# Designing a minibinder for a gamma-glutamylcyclotransferase family protein

The target is a gamma-glutamylcyclotransferase family protein from Phycisphaerales, possibly one domain of a longer chain.

Target sequence: MKTRLFVYGTLKSDQSNHHRMAGQTFIGKARTTPDYRLFEVEGRFDSLGKYPALVKLPYPDVDGPGVSVEGEIWDVDQDCLAMLNAYEDLDSGEYVIKPISIMEIADSIKVYGYLYNWSVVGMRDSGQTWSL

Its binding site combines helices, strands and loops, with aromatic, aliphatic and charged side chains. Our binder is a 71-residue miniprotein.

Starting binder: SLSDIYTEEQIEKIRKLLKEAPDEALDYMIEKAKEFAKNNGYSDEETEELLKKVEENPEYAAHRFLYPPAV

Modelled complex:
């Protein structure tokens, strides 16, 4: 069983964590529907650096319009998905895995992604694309 | 914030302990949080609250020193 996963941070091709996608199938570049926002999280410790937070509108304390966030869709097997979920530390609740609405893909075709689940008050808006 | 408690040198040692001796990392974090509280004049109640925050999610704290979210 394969899961379609939308990635928008360092799991993307040519990014620092892409090796965690080894052996999985690239489907293509994609972008969300224009009801998302992308924020920059300042890591709690300097060793964490900065990382992206994708939210779907409406979202608490986020005003203004959404944007289409750019990323990639990959088909990942169940072993890879389990490893990625553990790596992202879903038990903490900072990210949750949920269906993502993708431009030009029918909602009946499920694509999942890691949505940020904490407050984004005070965070910098990163626009449509994450890169450091 | 917990990142405000530790110096850059202490953060580097926590990072090494998480890789080499993870059981010792939490002990070191608690020890240095106690020193911070003492050096900054924390009351007993303030110190207890700080240590509770350090201990509340030890797996989360340890993971978040080494493994930034990738998403």
């Amino acid at each position: 069983m394969k899961t379609r996963l939308f990635v928008y941070g360092t799991l993307k091709s040519d990014q620092s964590n892409h090796h965690r996608m080894a052996g999985q199938t690239f489907i293509g570049k994609a972008r969300t529907t224009p009801d998302y926002r992308l924020f920059e999280v300042e890591g709690r410790f300097d060793s964490l650096g900065k990382y992206p937070a994708l939210v779907k509108l409406p979202y608490p304390d986020v005003d203004g319009p959404g944007v289409s966030v750019e990323g990639e869709i990959w088909d990942v097997d169940q072993d890879c998905l389990a490893m990625l979920n553990a790596y992202e530390d879903l038990d903490s609740g900072e990210y949750v895995i949920k269906p993502i609405s993708i431009m030009e893909i029918a909602d009946s075709i499920k694509v999942y992604g890691y949505l940020y689940n904490w407050s984004v008050v005070g965070m910098r808006d990163s626009g449509q694309t994450w890169s450091l | 914030s917990l990142s405000d408690i530790y110096t850059e040198e202490q953060i580097e040692k926590i990072r090494k302990l998480l890789k080499e001796a993870p059981d010792e990392a939490l002990d070191y974090m608690i020890e240095k949080a106690k020193e911070f509280a003492k050096n900054n004049g924390y009351s007993d109640e303030e110190t207890e609250e700080l240590l509770k925050k350090v201990e509340e999610n030890p797996e989360y704290a340890a993971h978040r020193f080494l493994y930034p979210p990738a998403v």

Every structure and effect on binding here comes from a prediction model, so each is at best a reasonable guess and none is a measurement. Each mutant is built on the running best and compared with it.

## The binder's tail and first two helices

We begin with V71->D at the binder's C-terminus. The model cannot place the starting design reliably, so V71 has no known partners. It says the replacement weakens the interface, and we keep the start. The mutant's placement is just as uncertain, leaving no contacts to explain the result.

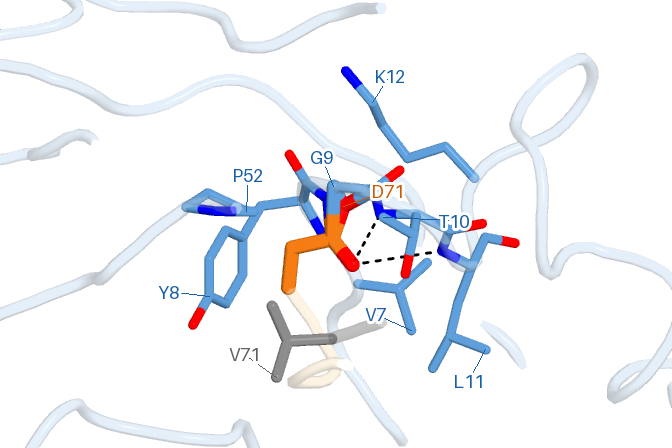
V71->D with target residues including Y8, T10 and P52; in close-ups the old side chain is gray, the new one orange and the target's residues blue. Each close-up shows one of several predicted models, with close polar atoms joined by dashes; only those that persist from model to model count as bonds in the text.

Y28->R/P69->M changes helix 2 and the tail, again with no reliable contacts to start from. In terms of predicted binding, this is a large improvement, and it becomes the running best. R28 hydrogen-bonds to the backbone of target R44 and lies against target R44 and F45, while M69 nestles among target Y51, E88 and Y95. Two separate anchors may be what settles the binder into place, though we cannot divide the credit.

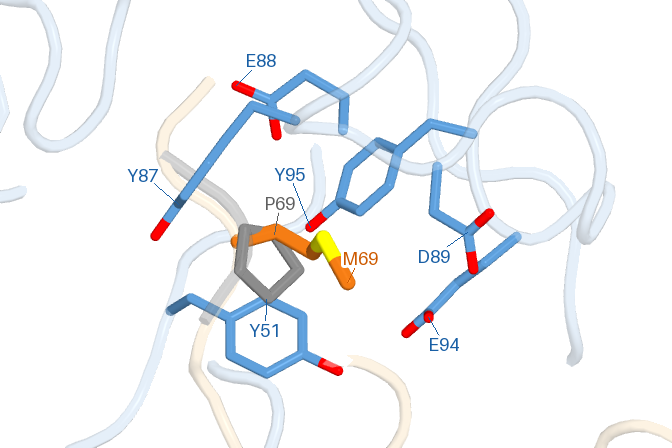
P69->M with target Y51, E88 and Y95.

Q10->E alters a helix 1 glutamine that hydrogen-bonds to target R20 and Y87. Relative to the running best, it makes the predicted interaction much weaker, and the binder loses its defined position. Glutamate might seem a natural partner for arginine, but it cannot donate a hydrogen bond as glutamine does, and this spot may need the neutral amide.

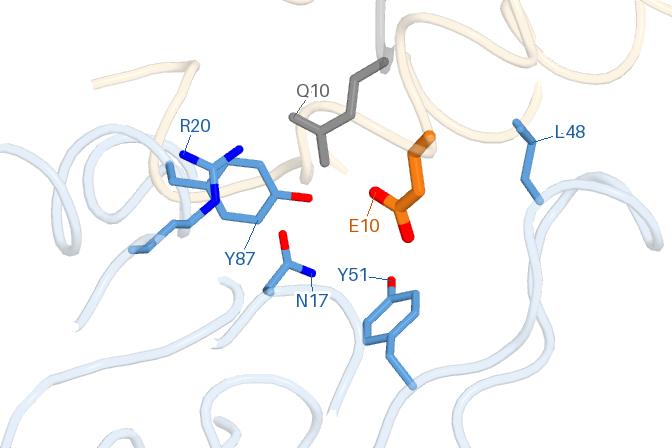
Q10->E, laid onto the earlier design's pose, with target R20, L48 and Y87.

F36->M replaces a helix 2 ring that rests on target S92. It seems highly favorable to modelled binding, and we carry it forward. M36 reaches target W118 as well as S92. Binder A25 and L66 also gain contact with target F45, although binder I14 leaves target L48. Flexible methionine probably fits this surface better than a rigid ring.

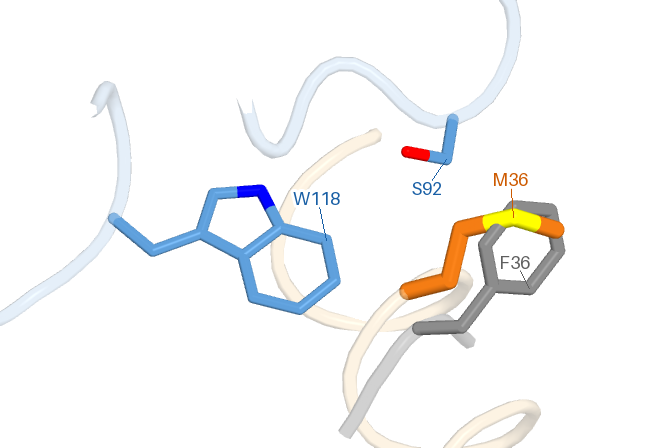
F36->M with target S92 and W118.

## The binder's terminal loops and helix 4

In T7->L/A70->T, the old threonine touches target H19. The old alanine sits against target L11, N17 and Y87, its backbone hydrogen-bonded to target T10 and E88. The model says the pair greatly weakens the interface, so neither is kept. L7 still touches H19. T70 adds a hydrogen bond to E88 but loses Y87, as does the backbone of binder P68. A branched residue may crowd the tail, but L7 could also be responsible.

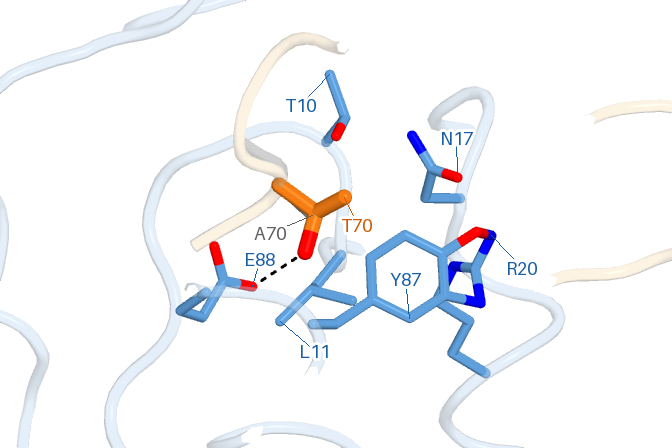
A70->T with target T10, L11, N17, Y87 and E88.

L66->K changes a helix 4 leucine lying against target R44 and F45. For predicted binding, it is a large step backward, and the model can no longer place the binder with confidence. Putting a positive charge beside an arginine and an aromatic ring, where leucine offered a compact nonpolar surface, is a plausible cause.

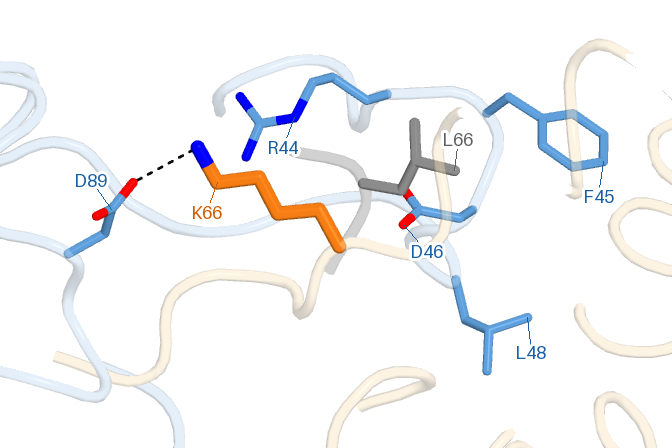
L66->K with target R44, F45 and L48.

A25->V/Y67->K replaces an alanine touching target F45 and a tyrosine touching target L48. The pair makes the predicted interaction stronger and joins the running best. V25 stays on F45, while K67 lies along target Y87 and hydrogen-bonds to its backbone. Binder I14 and L66 now meet L48, although binder I5 and P68 lose target A86 and G49, respectively. The gain may come from this repacking, but neither replacement is tested alone.

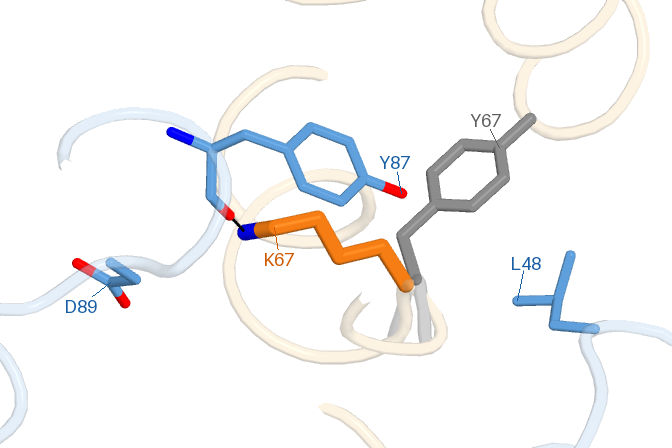
Y67->K with target L48, Y87 and D89.

## Around target R44, F45 and W118

N39->I changes a helix 2 asparagine that touches target W118. It appears unfavorable to predicted binding and is dropped. I39 also touches W118, so the contacts do not explain the loss. A nearby tryptophan does not guarantee that a more hydrophobic residue helps.

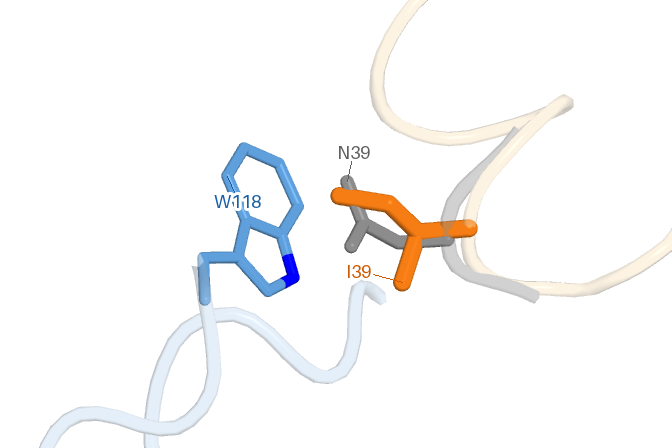
N39->I with target W118.

L66->I swaps the leucine, now against target R44 and L48, for its isomer. The model says this weakens the interface severely, and leucine stays. I66 keeps both partners and adds target F45, so the list of contacts offers no explanation. Perhaps isoleucine, which branches closer to the backbone, suits the helix or the local shape less well.

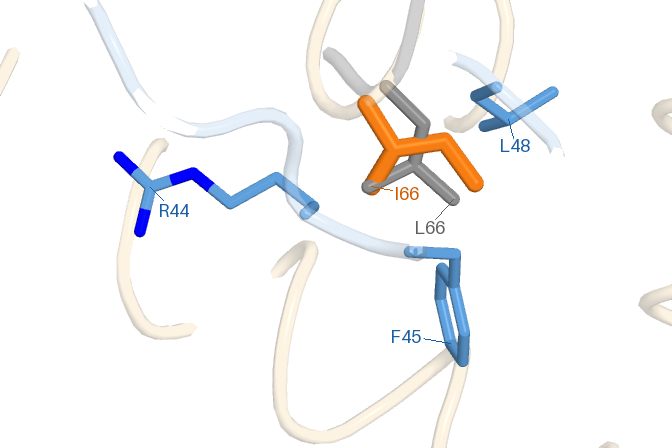
L66->I with target R44, F45 and L48.

E24->I replaces a helix 2 glutamate that rests on target F45. In terms of predicted binding, it is neither a gain nor a loss, and the running best stands. I24 still meets F45, while binder R28 no longer lies against target R44. Extra hydrophobicity apparently brings no net benefit here.

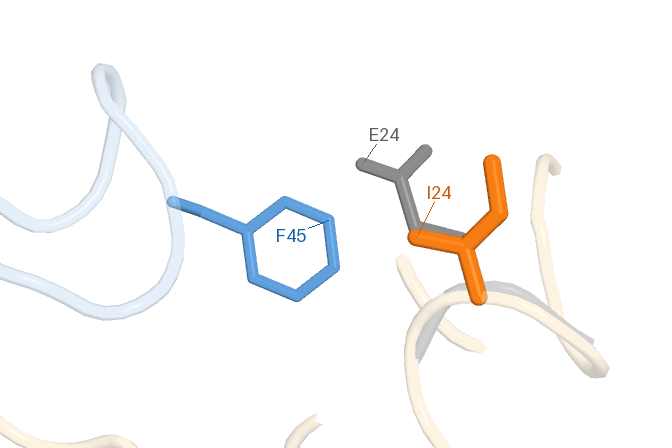
E24->I with target F45.

E31->I alters a helix 2 residue that only grazes target R44. It makes the modelled interaction neither stronger nor weaker and is not adopted. I31 grazes R44 too, suggesting that the position is too peripheral for its charge to matter much.

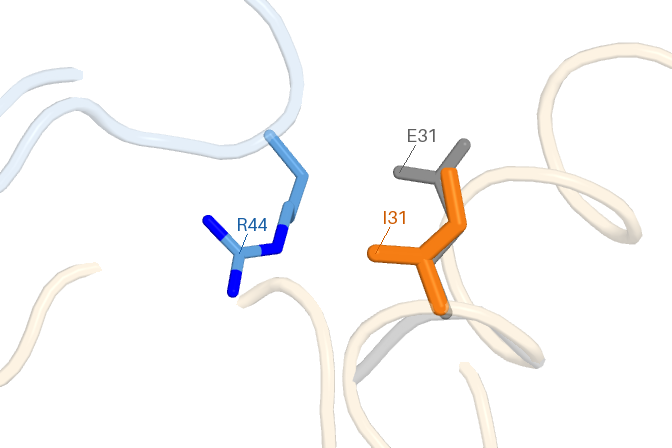
E31->I with target R44.

In E35->K/F65->M, the old glutamate forms a salt bridge with target R44 and touches target W118, while the old phenylalanine just brushes R44. The pair seems unfavorable to predicted binding and is set aside. K35 keeps W118 but brings its positive charge near R44, and M65 has no persistent partner. Binder K32 loses target R44 and Y51, and binder L66 loses target L48. Repulsion may disturb the patch, though we cannot separate it from the change at 65.

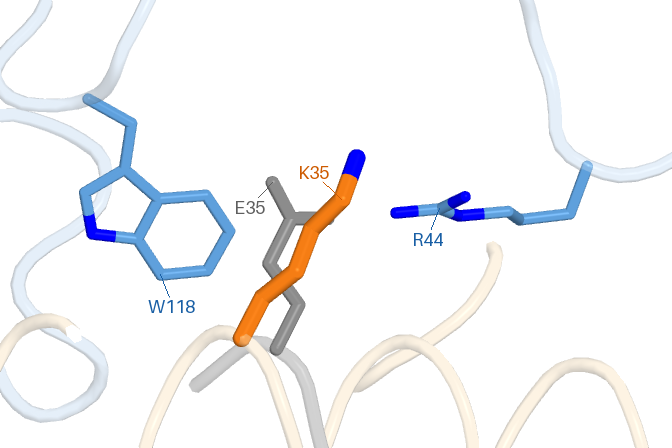
E35->K with target R44 and W118.

N39->V/L66->F revisits the asparagine on target W118 and the leucine on target R44 and L48. The model says the pair leaves the interface far weaker, so we discard it. V39 touches target G93 and W118, F66 trades R44 for target F45, and binder N40 gains a hydrogen bond to the backbone of target D91. Farther away, binder I5 and Q10 lose their hydrogen bonds to target R20, and binder Y6 leaves target Y87. The bulky ring may shift the binder, but both positions have already fared poorly when changed alone.

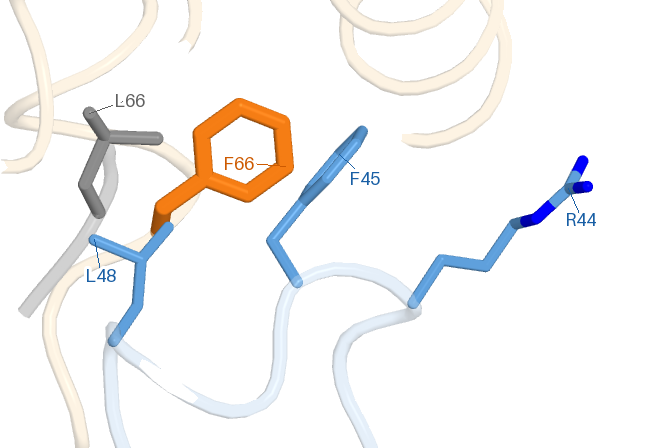
L66->F with target R44, F45 and L48.

## Helix 1, the tail and the face of helix 2

Q10->R/E35->K replaces the glutamine bonded to target R20 and Y87 and the glutamate that contacts target R44 and W118. For predicted binding, this is a major step backward, and neither is kept. R10 loses both hydrogen bonds and only skims target L48 and Y87, while K35 retains just W118. Binder R28 loses its backbone hydrogen bond to R44 and sits near that like charge, binder K32 leaves R44, and binder K13 leaves L48. Added positive charge near two target arginines may be the trouble, along with the missing amide.

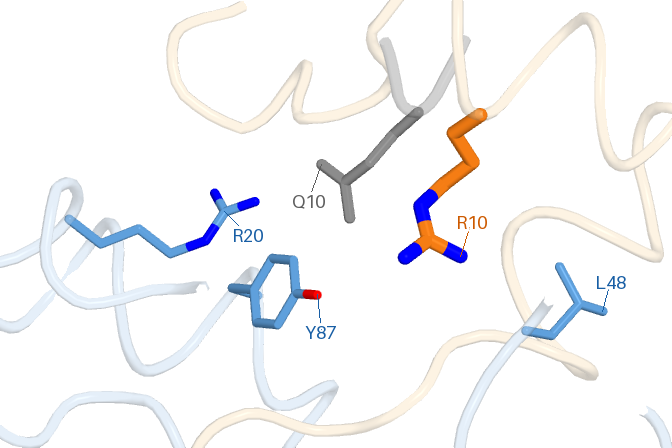
Q10->R with target R20, L48 and Y87.

A70->S adds a hydroxyl to the tail alanine, which is tucked against target L11, N17 and Y87 and held by backbone bonds to target T10 and E88. The predicted interaction is neither stronger nor weaker, so alanine stays. S70 keeps those contacts and adds hydrogen bonds to E88 and the backbone of L11. Serine appears small enough to fit, but its new bonds may only repay the cost of shedding water.

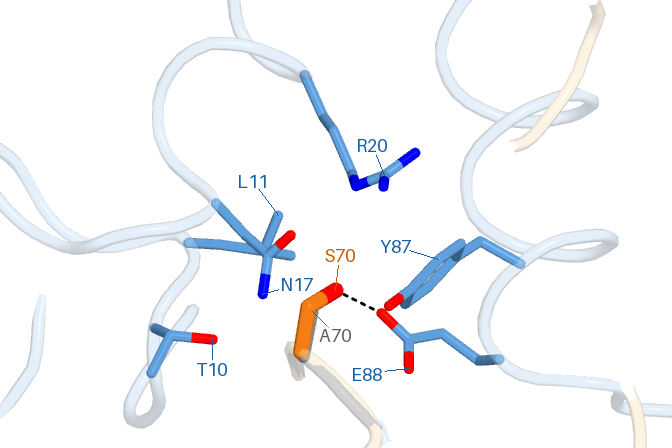
A70->S with target T10, L11, N17, Y87 and E88.

In I5->K/L17->M, the old isoleucine touches target Y87 and bonds through its backbone to target R20, while the old leucine rests on target F45 and L48. The pair looks unfavorable to modelled binding and is not retained. K5 keeps the backbone bond but loses Y87, and M17 keeps both partners. The lost nonpolar contact is a possible cause, though methionine may also fit less well.

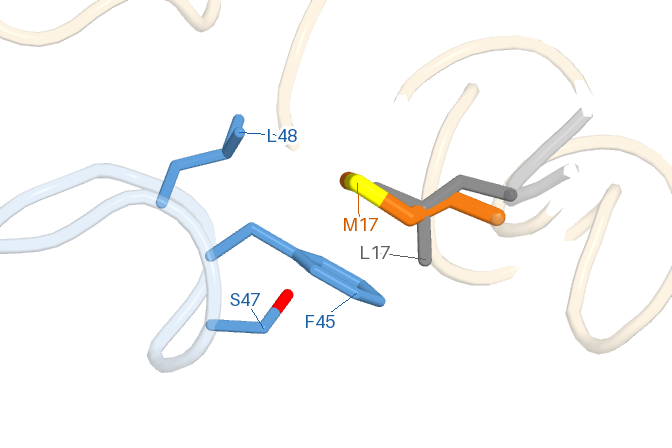
L17->M with target F45 and L48.

E24->A shortens the glutamate resting on target F45. The model says this leaves the interface intact, and the running best is unchanged. A24 still reaches F45. With glutamate, isoleucine and alanine all faring alike, the contact probably needs little of the side chain.

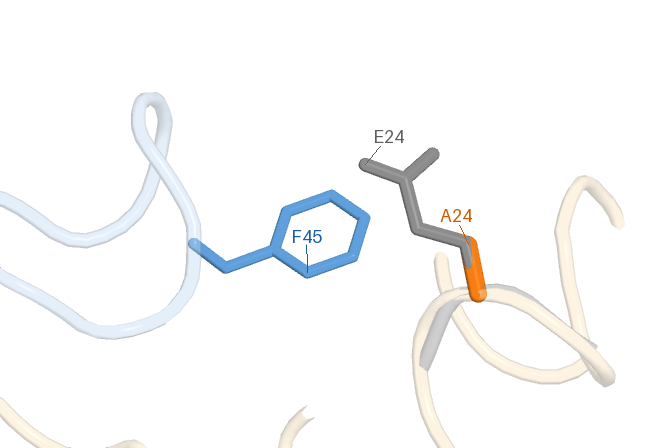
E24->A with target F45.

E35->V removes the acid that pairs with target R44 and lies against target W118. In terms of predicted binding, it is neither a gain nor a loss, and we keep glutamate. V35 retains W118 without the salt bridge, which therefore seems dispensable. Losing that bridge is thus unlikely to explain, by itself, the results for the mutants containing K35.

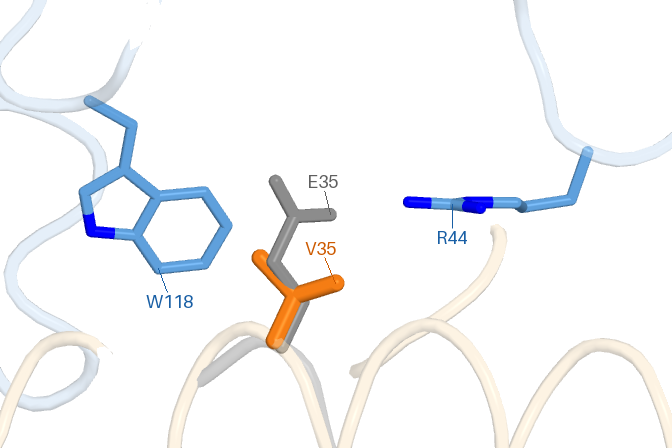
E35->V with target R44 and W118.

## What the target asks of a binder

The best design overall carries A25->V/Y28->R/F36->M/Y67->K/P69->M. It has a confidently modelled interface and is predicted to bind far better than the start.

Final binder: SLSDIYTEEQIEKIRKLLKEAPDEVLDRMIEKAKEMAKNNGYSDEETEELLKKVEENPEYAAHRFLKPMAV

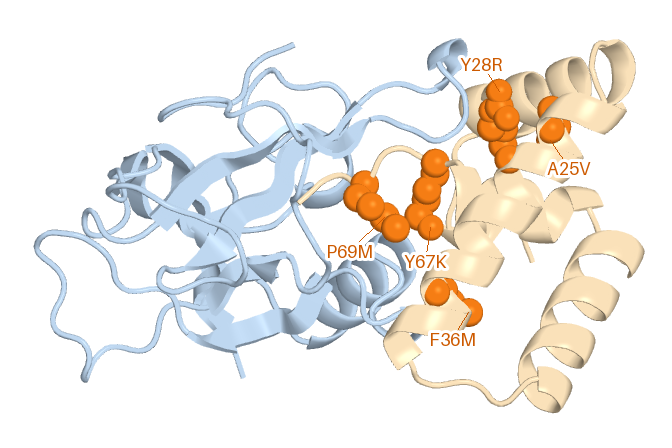
The final complex, with the target pale blue, the binder pale orange and the side chains that differ from the start as orange spheres.

The predictions favor a closely fitted tail. Binder K67 bonds to the backbone of target Y87, M69 sits among target Y51, E88 and Y95, and position 70 accepts a small residue, alanine or serine. Binder V71 bonds to the backbone of target Y8 and nestles against target Y8, P52, E88, Y95 and Y114, a largely nonpolar setting that suits valine.

Around target R44, F45 and L48, they favor leucine specifically at binder position 66, supported by L17, V25 and R28, although those three are never tested singly. At target S92 and W118, they favor flexible methionine at binder position 36 and asparagine over isoleucine at 39. At target R20 and Y87, they favor neutral glutamine at binder position 10.

The predictions argue against charge at binder position 10, against lysine or isoleucine at 66 and, tentatively, against aspartate at 71. Phenylalanine at 66, threonine at 70 and lysine at 5 or 35 are suspect only from combined mutants. Positions 24, 31 and 35 tolerate losing their acids but gain nothing from the nonpolar residues tried. Overall, the modelled interface rewards a good fit more than added contacts or hydrophobicity.